The target is a glutathione-dependent peroxiredoxin from Alphaproteobacteria.

Target sequence: MSLKKGDCFPNVSFYRMNDGSPEKVNSVDLFNKKKIILVGVPGAFTPTCTNEHLPGYIKHFESFKSKGIQEIFFISVNDPFVMQKWGDSVDKNQLKFIADSDGEFMNSSGFMVDLSAAGLGKRLSRFSMLVDDGLIKEIFDENGPGLEKSKAEILFESI

Starting binder sequence: MTDDERIQKIRRETNKFWAKKLKKAAENTDLTPEERKVLDEFIEELEKNEKGVSWREAMKVALKKAEEAGLTNLEEFLGVYDI

Computed backbone of the complex, before any changes:
């Protein structure tokens, strides 16, 4: 059963880099008492993620902050070393990059896509999500690697 | 640097990087002259566009040309990079 608007965000663990080392972080703690955006992508460094999806959130970053968004996270199943390097290459320290490298979120959320034909294996589908203190307020899931509903401007207009 | 300038830079650099990768990947793929023409137009758009064309819009054009011409091998080849 896929996550939907009105669900509580599942209690899962992610990884992020902290002072040069992987750090396991819990979703409940990470999102506690915050209004955040979570953006799921099939992979760091891939063309659509890097060229289009991520830049949309860079462009709208200040606008989201003015609407009360406190943090914008990008997540993929890539490991935290890869996610940090990707973030360093494209962002000026505005966005947060986390890893579902154990697949805990992918396997429990229903946002899994099999991209083995492209050599990527099982990946997160592309999505955007508004989470307010752990409550899912909006979801725009592409159910795949496409980019239509999960663009920054679509989410921005829904807030 | 403005956010618009930074986004243009990201797009230009990403497009040029993937244009090189597509050229190399195509050397190992048995594409027909028709398929090669469509691919080369896509690669040229990525490579030469100083404004940093939208990867997704350029890809949509290439995939639509391939679909309309029945170029299923090219559609499969490009689909790997529509991610």
């Amino acid at each position: 059963m896929s996550l939907k608007k009105g669900d509580c965000f599942p209690n899962v663990s992610f990884y992020r880099m902290n002072d040069g080392s992987p750090e396991k972080v819990n979703s409940v703690d990470l999102f506690n008492k915050k209004k955040i955006i979570l953006v799921g992508v099939p992979g760091a460094f891939t063309p659509t993620c890097t060229n289009e999806h991520l830049p949309g959130y860079i462009k709208h970053f200040e606008s989201f902050k003015s609407k009360g968004i406190q943090e914008i996270f990008f997540i993929s199943v890539n490991d935290p070393f890869v996610m940090q390097k990707w973030g360093d290459s494209v962002d000026k320290n505005q966005l947060k990059f986390i890893a579902d490298s154990d697949g805990e979120f992918m396997n429990s959320s229903g946002f899994m896509v099999d991209l083995s034909a492209a050599g990527l294996g099982k990946r997160l589908s592309r999505f955007s999500m508004l989470v307010d203190d752990g409550l899912i307020k909006e979801i725009f899931d592409e159910n795949g690697p496409g980019l239509e509903k999960s663009k920054a401007e679509i989410l921005f207009e829904s807030i | 640097m403005t956010d618009d300038e930074r986004i243009q830079k990201i797009r230009r650099e990403t497009n040029k990087f993937w244009a090189k990768k597509l050229k190399k990947a195509a050397e190992n793929t048995d594409l027909t002259p028709e398929e090669r023409k469509v691919l080369d137009e896509f690669i040229e758009e990525l490579e030469k566009n100083e404004k940093g064309v939208s990867w997704r819009e350029a890809m949509k054009v290439a995939l639509k040309k391939a679909e309309e011409a029945g170029l299923t091998n090219l559609e499969e080849f490009l689909g790997v990079y529509d991610i």

Nothing here has been tested at the bench: the structures and all effects on binding are a model's predictions.

## Arg6Lys

Can one positive side chain stand in for another? Arg6Lys, in the binder's first helix, replaces an arginine that touches the target's Ile58 and Lys92 and hydrogen bonds to Gln94 and the Val90 backbone. The mutation is predicted to be deleterious. No reliable bound arrangement emerges, suggesting that charge alone cannot replace arginine's reach and broad hydrogen-bonding head.

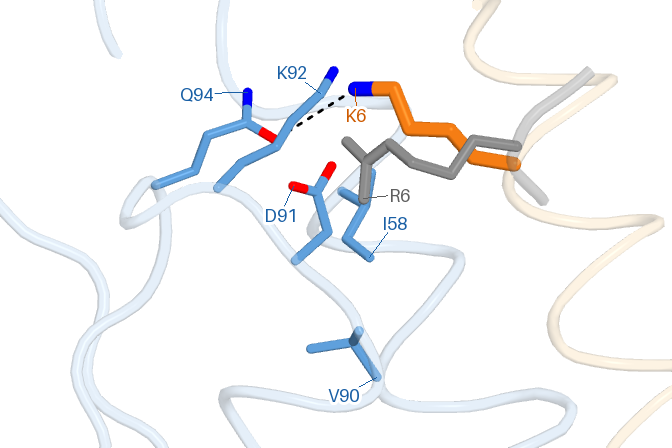
Arg6Lys near Ile58, Val90, Lys92 and Gln94, with the old side chain gray, the new one orange and target residues blue. Throughout, dashed lines are the polar contacts of just the one model drawn; the text goes by what most predictions agree on, which may be fewer bonds.

## Asp3Ile and Phe17Leu

What happens when two first-helix residues change together? Asp3Ile removes a salt bridge to the target's Lys92, while Phe17Leu alters a residue with no steady target contact. This mutant is predicted to bind more tightly and becomes the working design. Ile3 rests against the target's Lys59, Leu17 stays clear, and binder Trp18 gains a hydrogen bond to the target's Phe45 backbone. Isoleucine may suit the nonpolar stem of a lysine, but neither mutation can be credited alone.

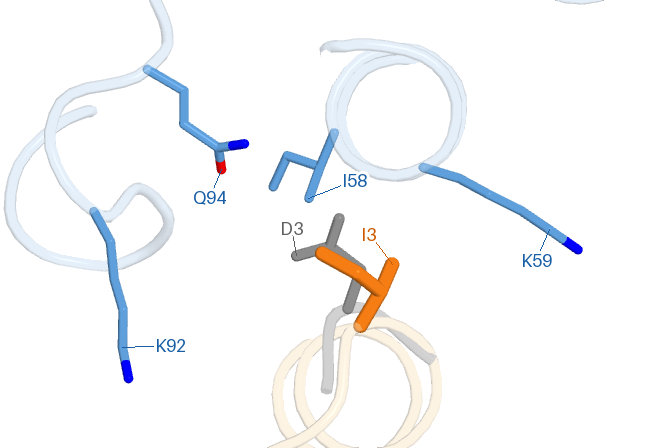
Asp3Ile beside target Ile58, Lys59 and Lys92.

## Thr14Ala

Does position 14 need its threonine? Thr14Ala trims a first-helix side chain that touches the target's Thr50 and Asn51. The change is expected to hurt. Alanine reaches only Thr50, so threonine probably fills this space more snugly.

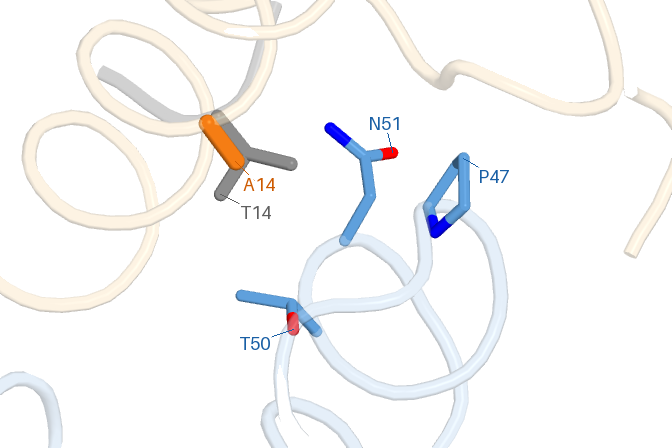
Thr14Ala beside target Pro47, Thr50 and Asn51.

## Ile10Met

How does an unbranched side chain fare at position 10? Ile10Met changes a first-helix residue lying against the target's Thr50 and Val90. The mutation is predicted to be beneficial and joins the working design. Met10 keeps both contacts and adds Phe45 and Ser89, while binder Asp4 gains a salt bridge to target Lys59 and binder Arg11 loses one to Glu52. The benefit may come from shedding isoleucine's rigid branch, which can crowd neighbors and suits a helix less well.

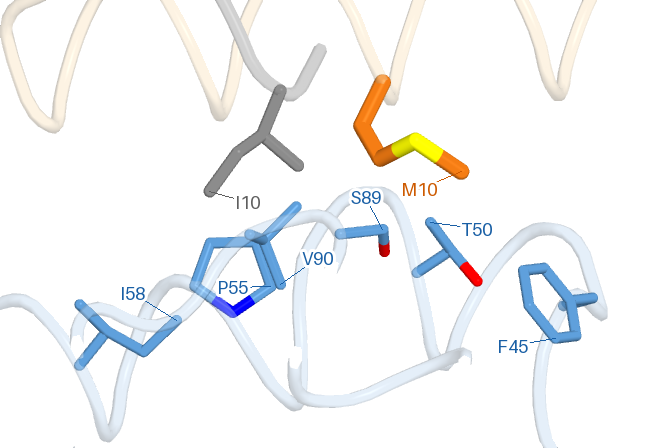
Ile10Met among target Phe45, Thr50, Ser89 and Val90.

## Glu13Gln

Does the charge at position 13 matter? Glu13Gln neutralizes a first-helix residue with no lasting target contact. The predicted effect is neutral, so Glu13 stays. Glutamine makes no steady contact either, which likely explains the indifference.

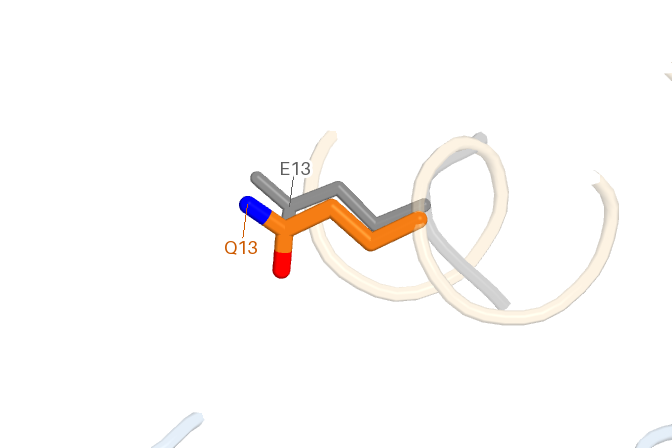
Glu13Gln, with no target residue close enough to draw.

## Gly79Arg

What does a long side chain do in the fourth helix? Gly79Arg replaces a binder glycine that has no regular partner on the target. Predicted binding is about the same, and the glycine is kept. Arginine finds no partner either, and the bridge from binder Asp4 to target Lys59 disappears without evident cost.

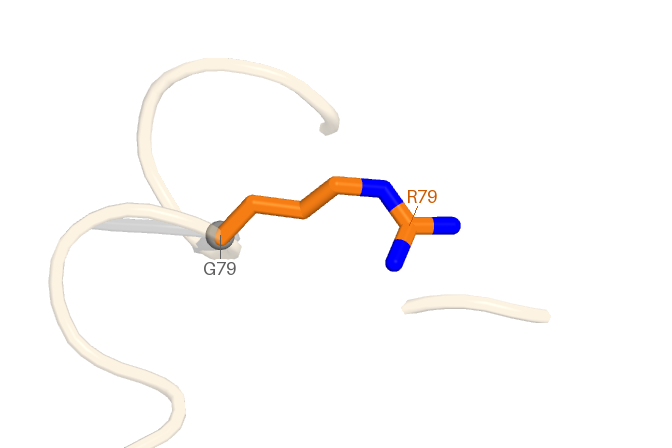
Gly79Arg, with no target residue near enough to show.

## Arg11Asp

Can position 11 take the opposite charge? Arg11Asp replaces a first-helix arginine that leans on the target's Asn51 and hydrogen bonds to its backbone. The mutant is predicted to bind far more weakly. The model cannot place it with confidence, plausibly because aspartate brings negative charge close to the target's Glu52.

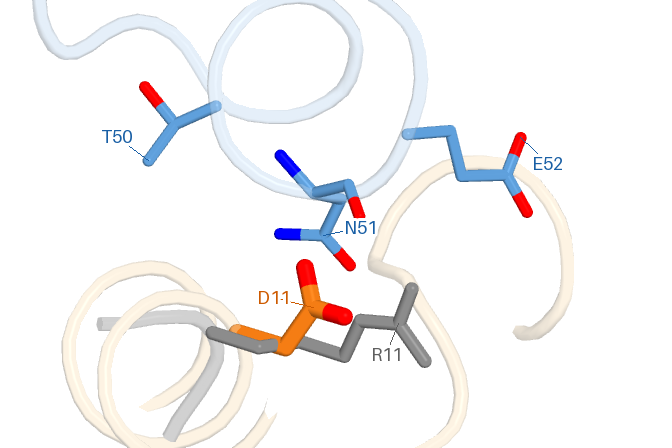
Arg11Asp, laid onto the earlier design's pose, near target Thr50, Asn51 and Glu52.

## Ile7Trp

How does a large ring fare at position 7? Ile7Trp swaps out a first-helix isoleucine that meets the target's Pro55. This is expected to hurt badly. No dependable pose is found, and a likely cause is that tryptophan is too bulky to sit between the two helices.

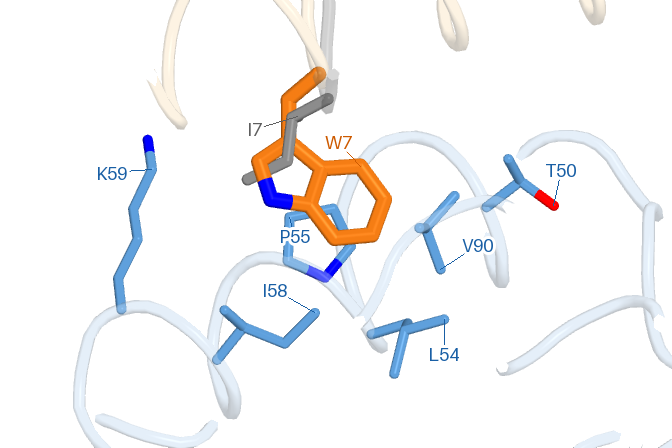
Ile7Trp near target Leu54, Pro55, Ile58 and Val90.

## Met10Phe

Does position 10 suit an aromatic residue? Met10Phe replaces the methionine touching the target's Phe45, Thr50, Ser89 and Val90. The prediction is strongly deleterious. Phe10 trades Phe45 for Trp86, and binder Arg6 no longer rests against target Val90. The stiff ring may wedge the surfaces apart, even while making contacts of its own.

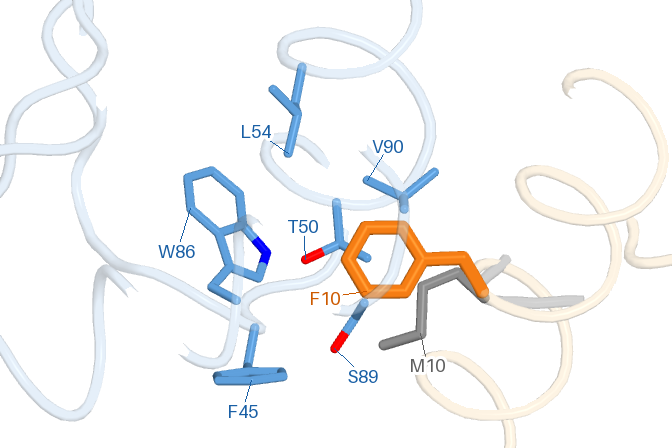
Met10Phe among target Phe45, Thr50, Trp86, Ser89 and Val90.

## Met10Ala

What about a small residue at the same spot? Met10Ala cuts back the side chain that spans the target's Phe45, Thr50, Ser89 and Val90. The mutation is expected to help, and the working design adopts it. Ala10 only grazes Thr50 and Val90, while the binder's loop residue Ser54 settles against target Asn51 and Glu52. A small, helix-friendly residue probably lets the surrounding interface seat better, which would matter more than its own contacts.

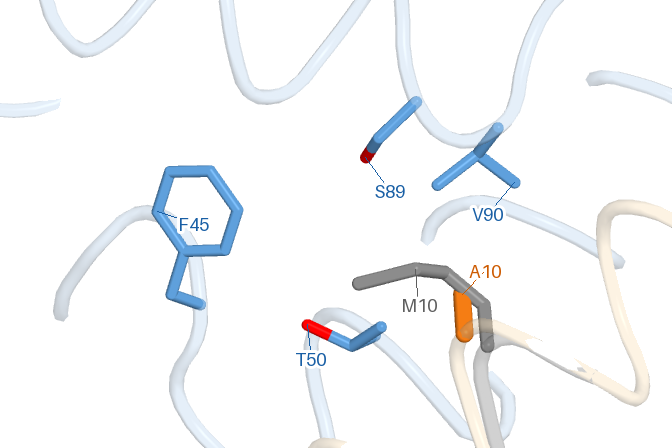
Met10Ala near target Phe45, Thr50, Ser89 and Val90.

## Thr14His

Can histidine serve at position 14? Thr14His replaces a threonine that now lies against the target's Thr46 and Thr50. Much weaker binding is predicted, and the model settles on no trustworthy complex. Taken with the alanine mutant, this suggests a closely sized space that alanine underfills and a ring overfills.

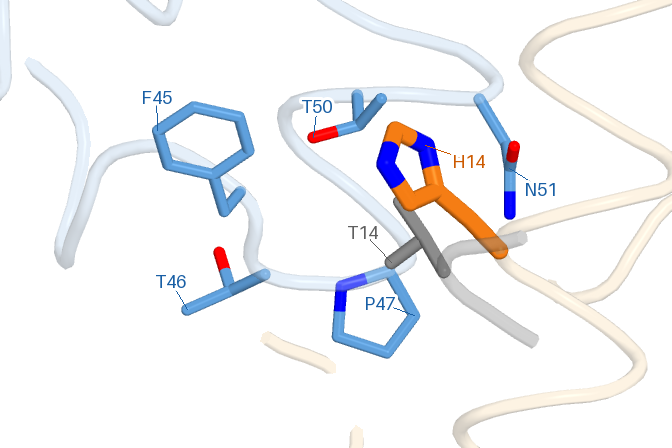
Thr14His near target Thr46, Pro47, Thr50 and Asn51.

## Arg6Leu

Is a nonpolar residue an option at position 6? Arg6Leu removes an arginine that now hydrogen bonds to the target backbone at Asp88, Val90 and Asp91 and touches Val90 and Lys92. The mutant is predicted to bind more weakly. Leucine still touches Val90 and Lys92 but its side chain cannot form hydrogen bonds, the likely source of the loss.

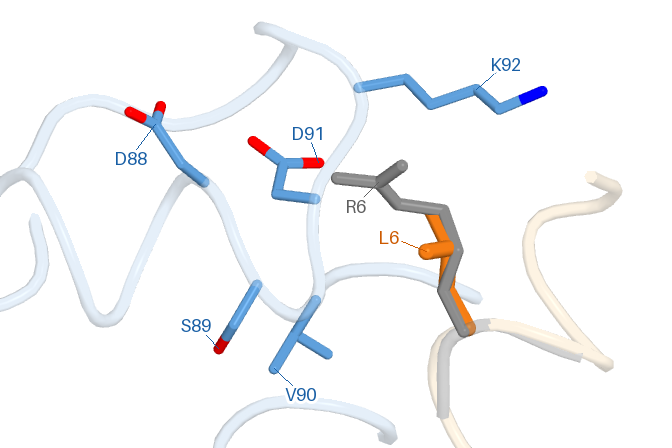
Arg6Leu beside target Asp88, Val90, Asp91 and Lys92.

## Ile83Tyr

How does tyrosine do at the binder's C-terminus? Ile83Tyr changes a residue that nestles against the target's Pro47, Leu115 and Pro145, its backbone hydrogen bonding to Thr48 and Arg126. The change is predicted to be deleterious. Tyr83 keeps Leu115, Pro145 and Arg126 and adds Val113 and Gly144, but loses Pro47 and the Thr48 bond. Accommodating the hydroxyl-tipped ring may pull the chain end away from Thr48.

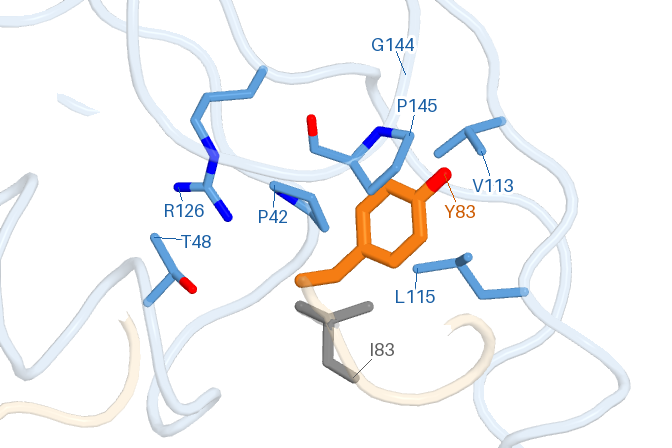
Ile83Tyr among target Thr48, Val113, Leu115, Arg126 and Pro145.

## Ile83Phe

And the same ring without the hydroxyl? Ile83Phe again replaces the isoleucine held by the target's Pro47, Thr48, Leu115, Arg126 and Pro145. This time the predicted effect is neutral, and Ile83 remains. Phe83 gives up Pro145 and Arg126, but touches Thr46, Pro47, Leu115, Ala118 and Leu120 and keeps the backbone bond to Thr48. The site seems to accept a fully nonpolar ring that preserves this anchor.

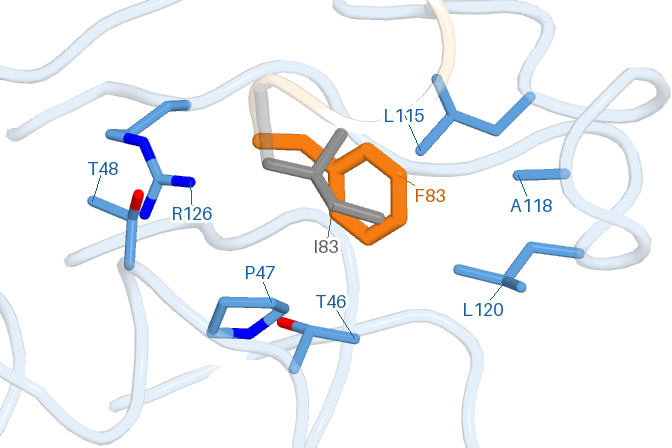
Ile83Phe among target Pro47, Thr48, Leu115, Ala118 and Leu120.

## Arg6His

Can a polar ring do arginine's job? Arg6His replaces the side chain bonded to the target's Asp88, Val90 and Asp91 backbone. The swap is expected to hurt. His6 does bond to the backbone of Asp88, Ser89 and Val90, but misses Asp91, and binder Ser54 loses its snug fit against target Asn51 and Glu52. The contacts explain this only partly; a shorter, mostly uncharged donor may suit these carbonyls less well.

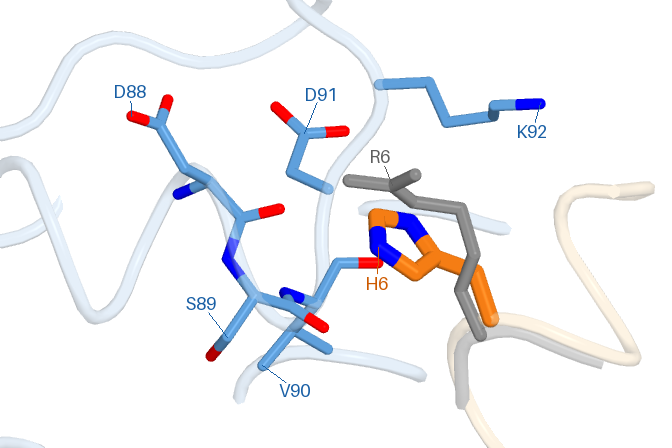
Arg6His beside target Asp88, Ser89, Val90 and Asp91.

## Arg11Thr and Arg56Lys

What if two binder arginines change at once? Arg11Thr alters the residue bonded to the target's Asn51 backbone. Arg56Lys, in the third helix, alters one that touches target Leu147 and forms salt bridges with Glu52 and Glu148. Together they are predicted to be neutral, and both arginines stay. Thr11 touches Asn51 without the hydrogen bond, while Lys56 loses both bridges and bonds to the Leu147 backbone. Those lost interactions may be dispensable, though one mutation could be offsetting the other.

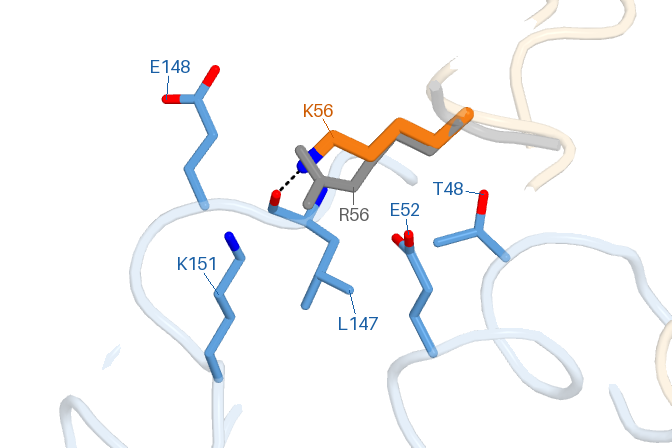
Arg56Lys near target Glu52, Leu147, Glu148 and Lys151.

## Ser54Gln

How does a longer polar residue behave in the loop? Ser54Gln replaces a binder serine that touches the target's Asn51 and hydrogen bonds to Glu52. Little change in binding is expected, so the serine is retained. Gln54 only rests against Glu52, suggesting that serine's hydrogen bond contributes little.

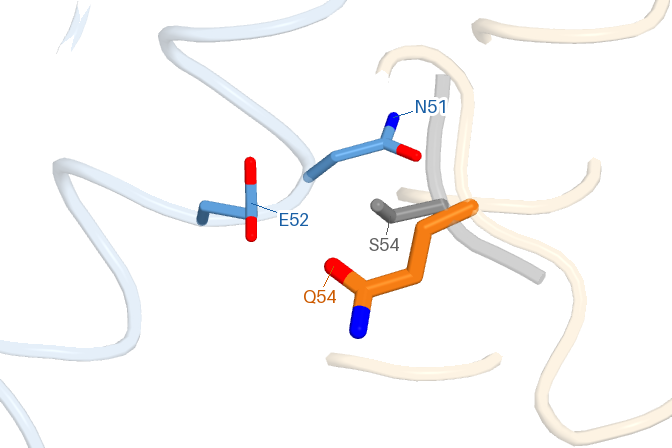
Ser54Gln beside target Asn51 and Glu52.

## Arg6Asp

What does a negative charge do next to the target's Lys92? Arg6Asp replaces the arginine that touches this lysine and bonds to the backbone of Asp88, Val90 and Asp91. Weaker binding is predicted. Asp6 forms a salt bridge with Lys92, but the backbone bonds vanish and binder Ile3 loses its contact with that lysine. One ion pair apparently cannot make up for arginine's network.

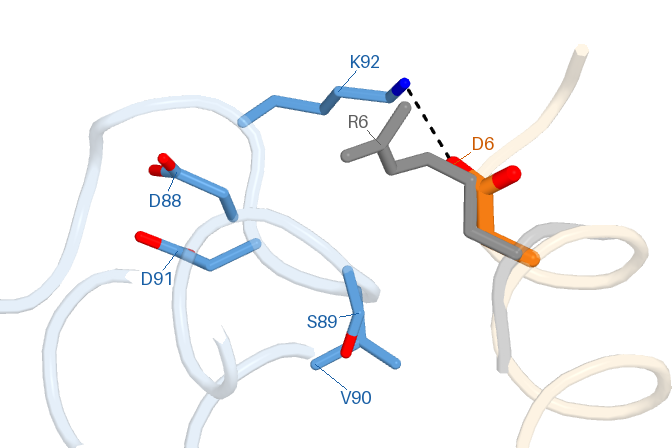
Arg6Asp beside target Asp88, Val90, Asp91 and Lys92.

## What this target wants

The best design overall carries Asp3Ile, Ile10Ala and Phe17Leu. It is predicted to bind far more tightly than the starting binder, with a confidently modelled interface.

Its sequence: MTIDERIQKARRETNKLWAKKLKKAAENTDLTPEERKVLDEFIEELEKNEKGVSWREAMKVALKKAEEAGLTNLEEFLGVYDI

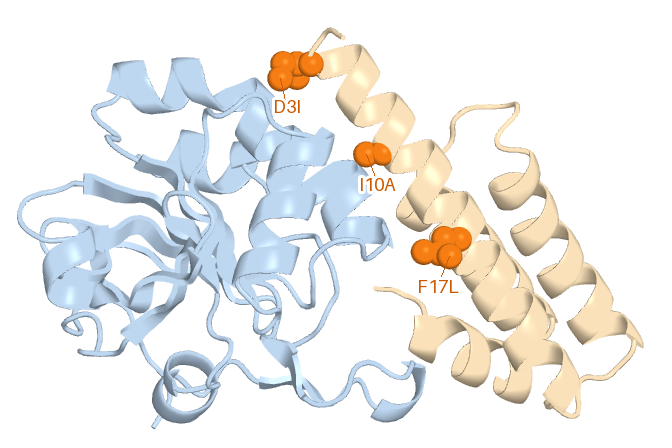
The whole final complex, with the target pale blue, the binder pale orange and side chains that differ from the start as orange spheres.

The predictions favor a first helix that lies close against the target, with arginine at binder position 6 bonding to the target backbone at Asp88, Val90 and Asp91. Lysine, leucine, histidine and aspartate all fall short there. Its neighbors should be compact: isoleucine at 7 against target Pro55, alanine at 10, and threonine at 14 against target Thr46 and Thr50. Isoleucine at 3, beside target Ile58 and Lys92, is favored only as tested, together with Leu17.

At position 83, the predictions favor a nonpolar side chain, isoleucine or phenylalanine, that touches the target's Pro47 and Leu115 and keeps the backbone bond to Thr48. Binder Trp18 and Trp55 also cover Pro47, and binder Lys60 pairs with target Glu148, though none of these was varied. Positions 13, 54 and 79 tolerate the changes tried, as do 11 and 56 when switched together to threonine and lysine.

The predictions argue most strongly against aromatic rings at 7, 10 and 14 and aspartate at 11, and more moderately against alanine at 14 and tyrosine at 83. On this surface, they favor a close fit over extra bulk.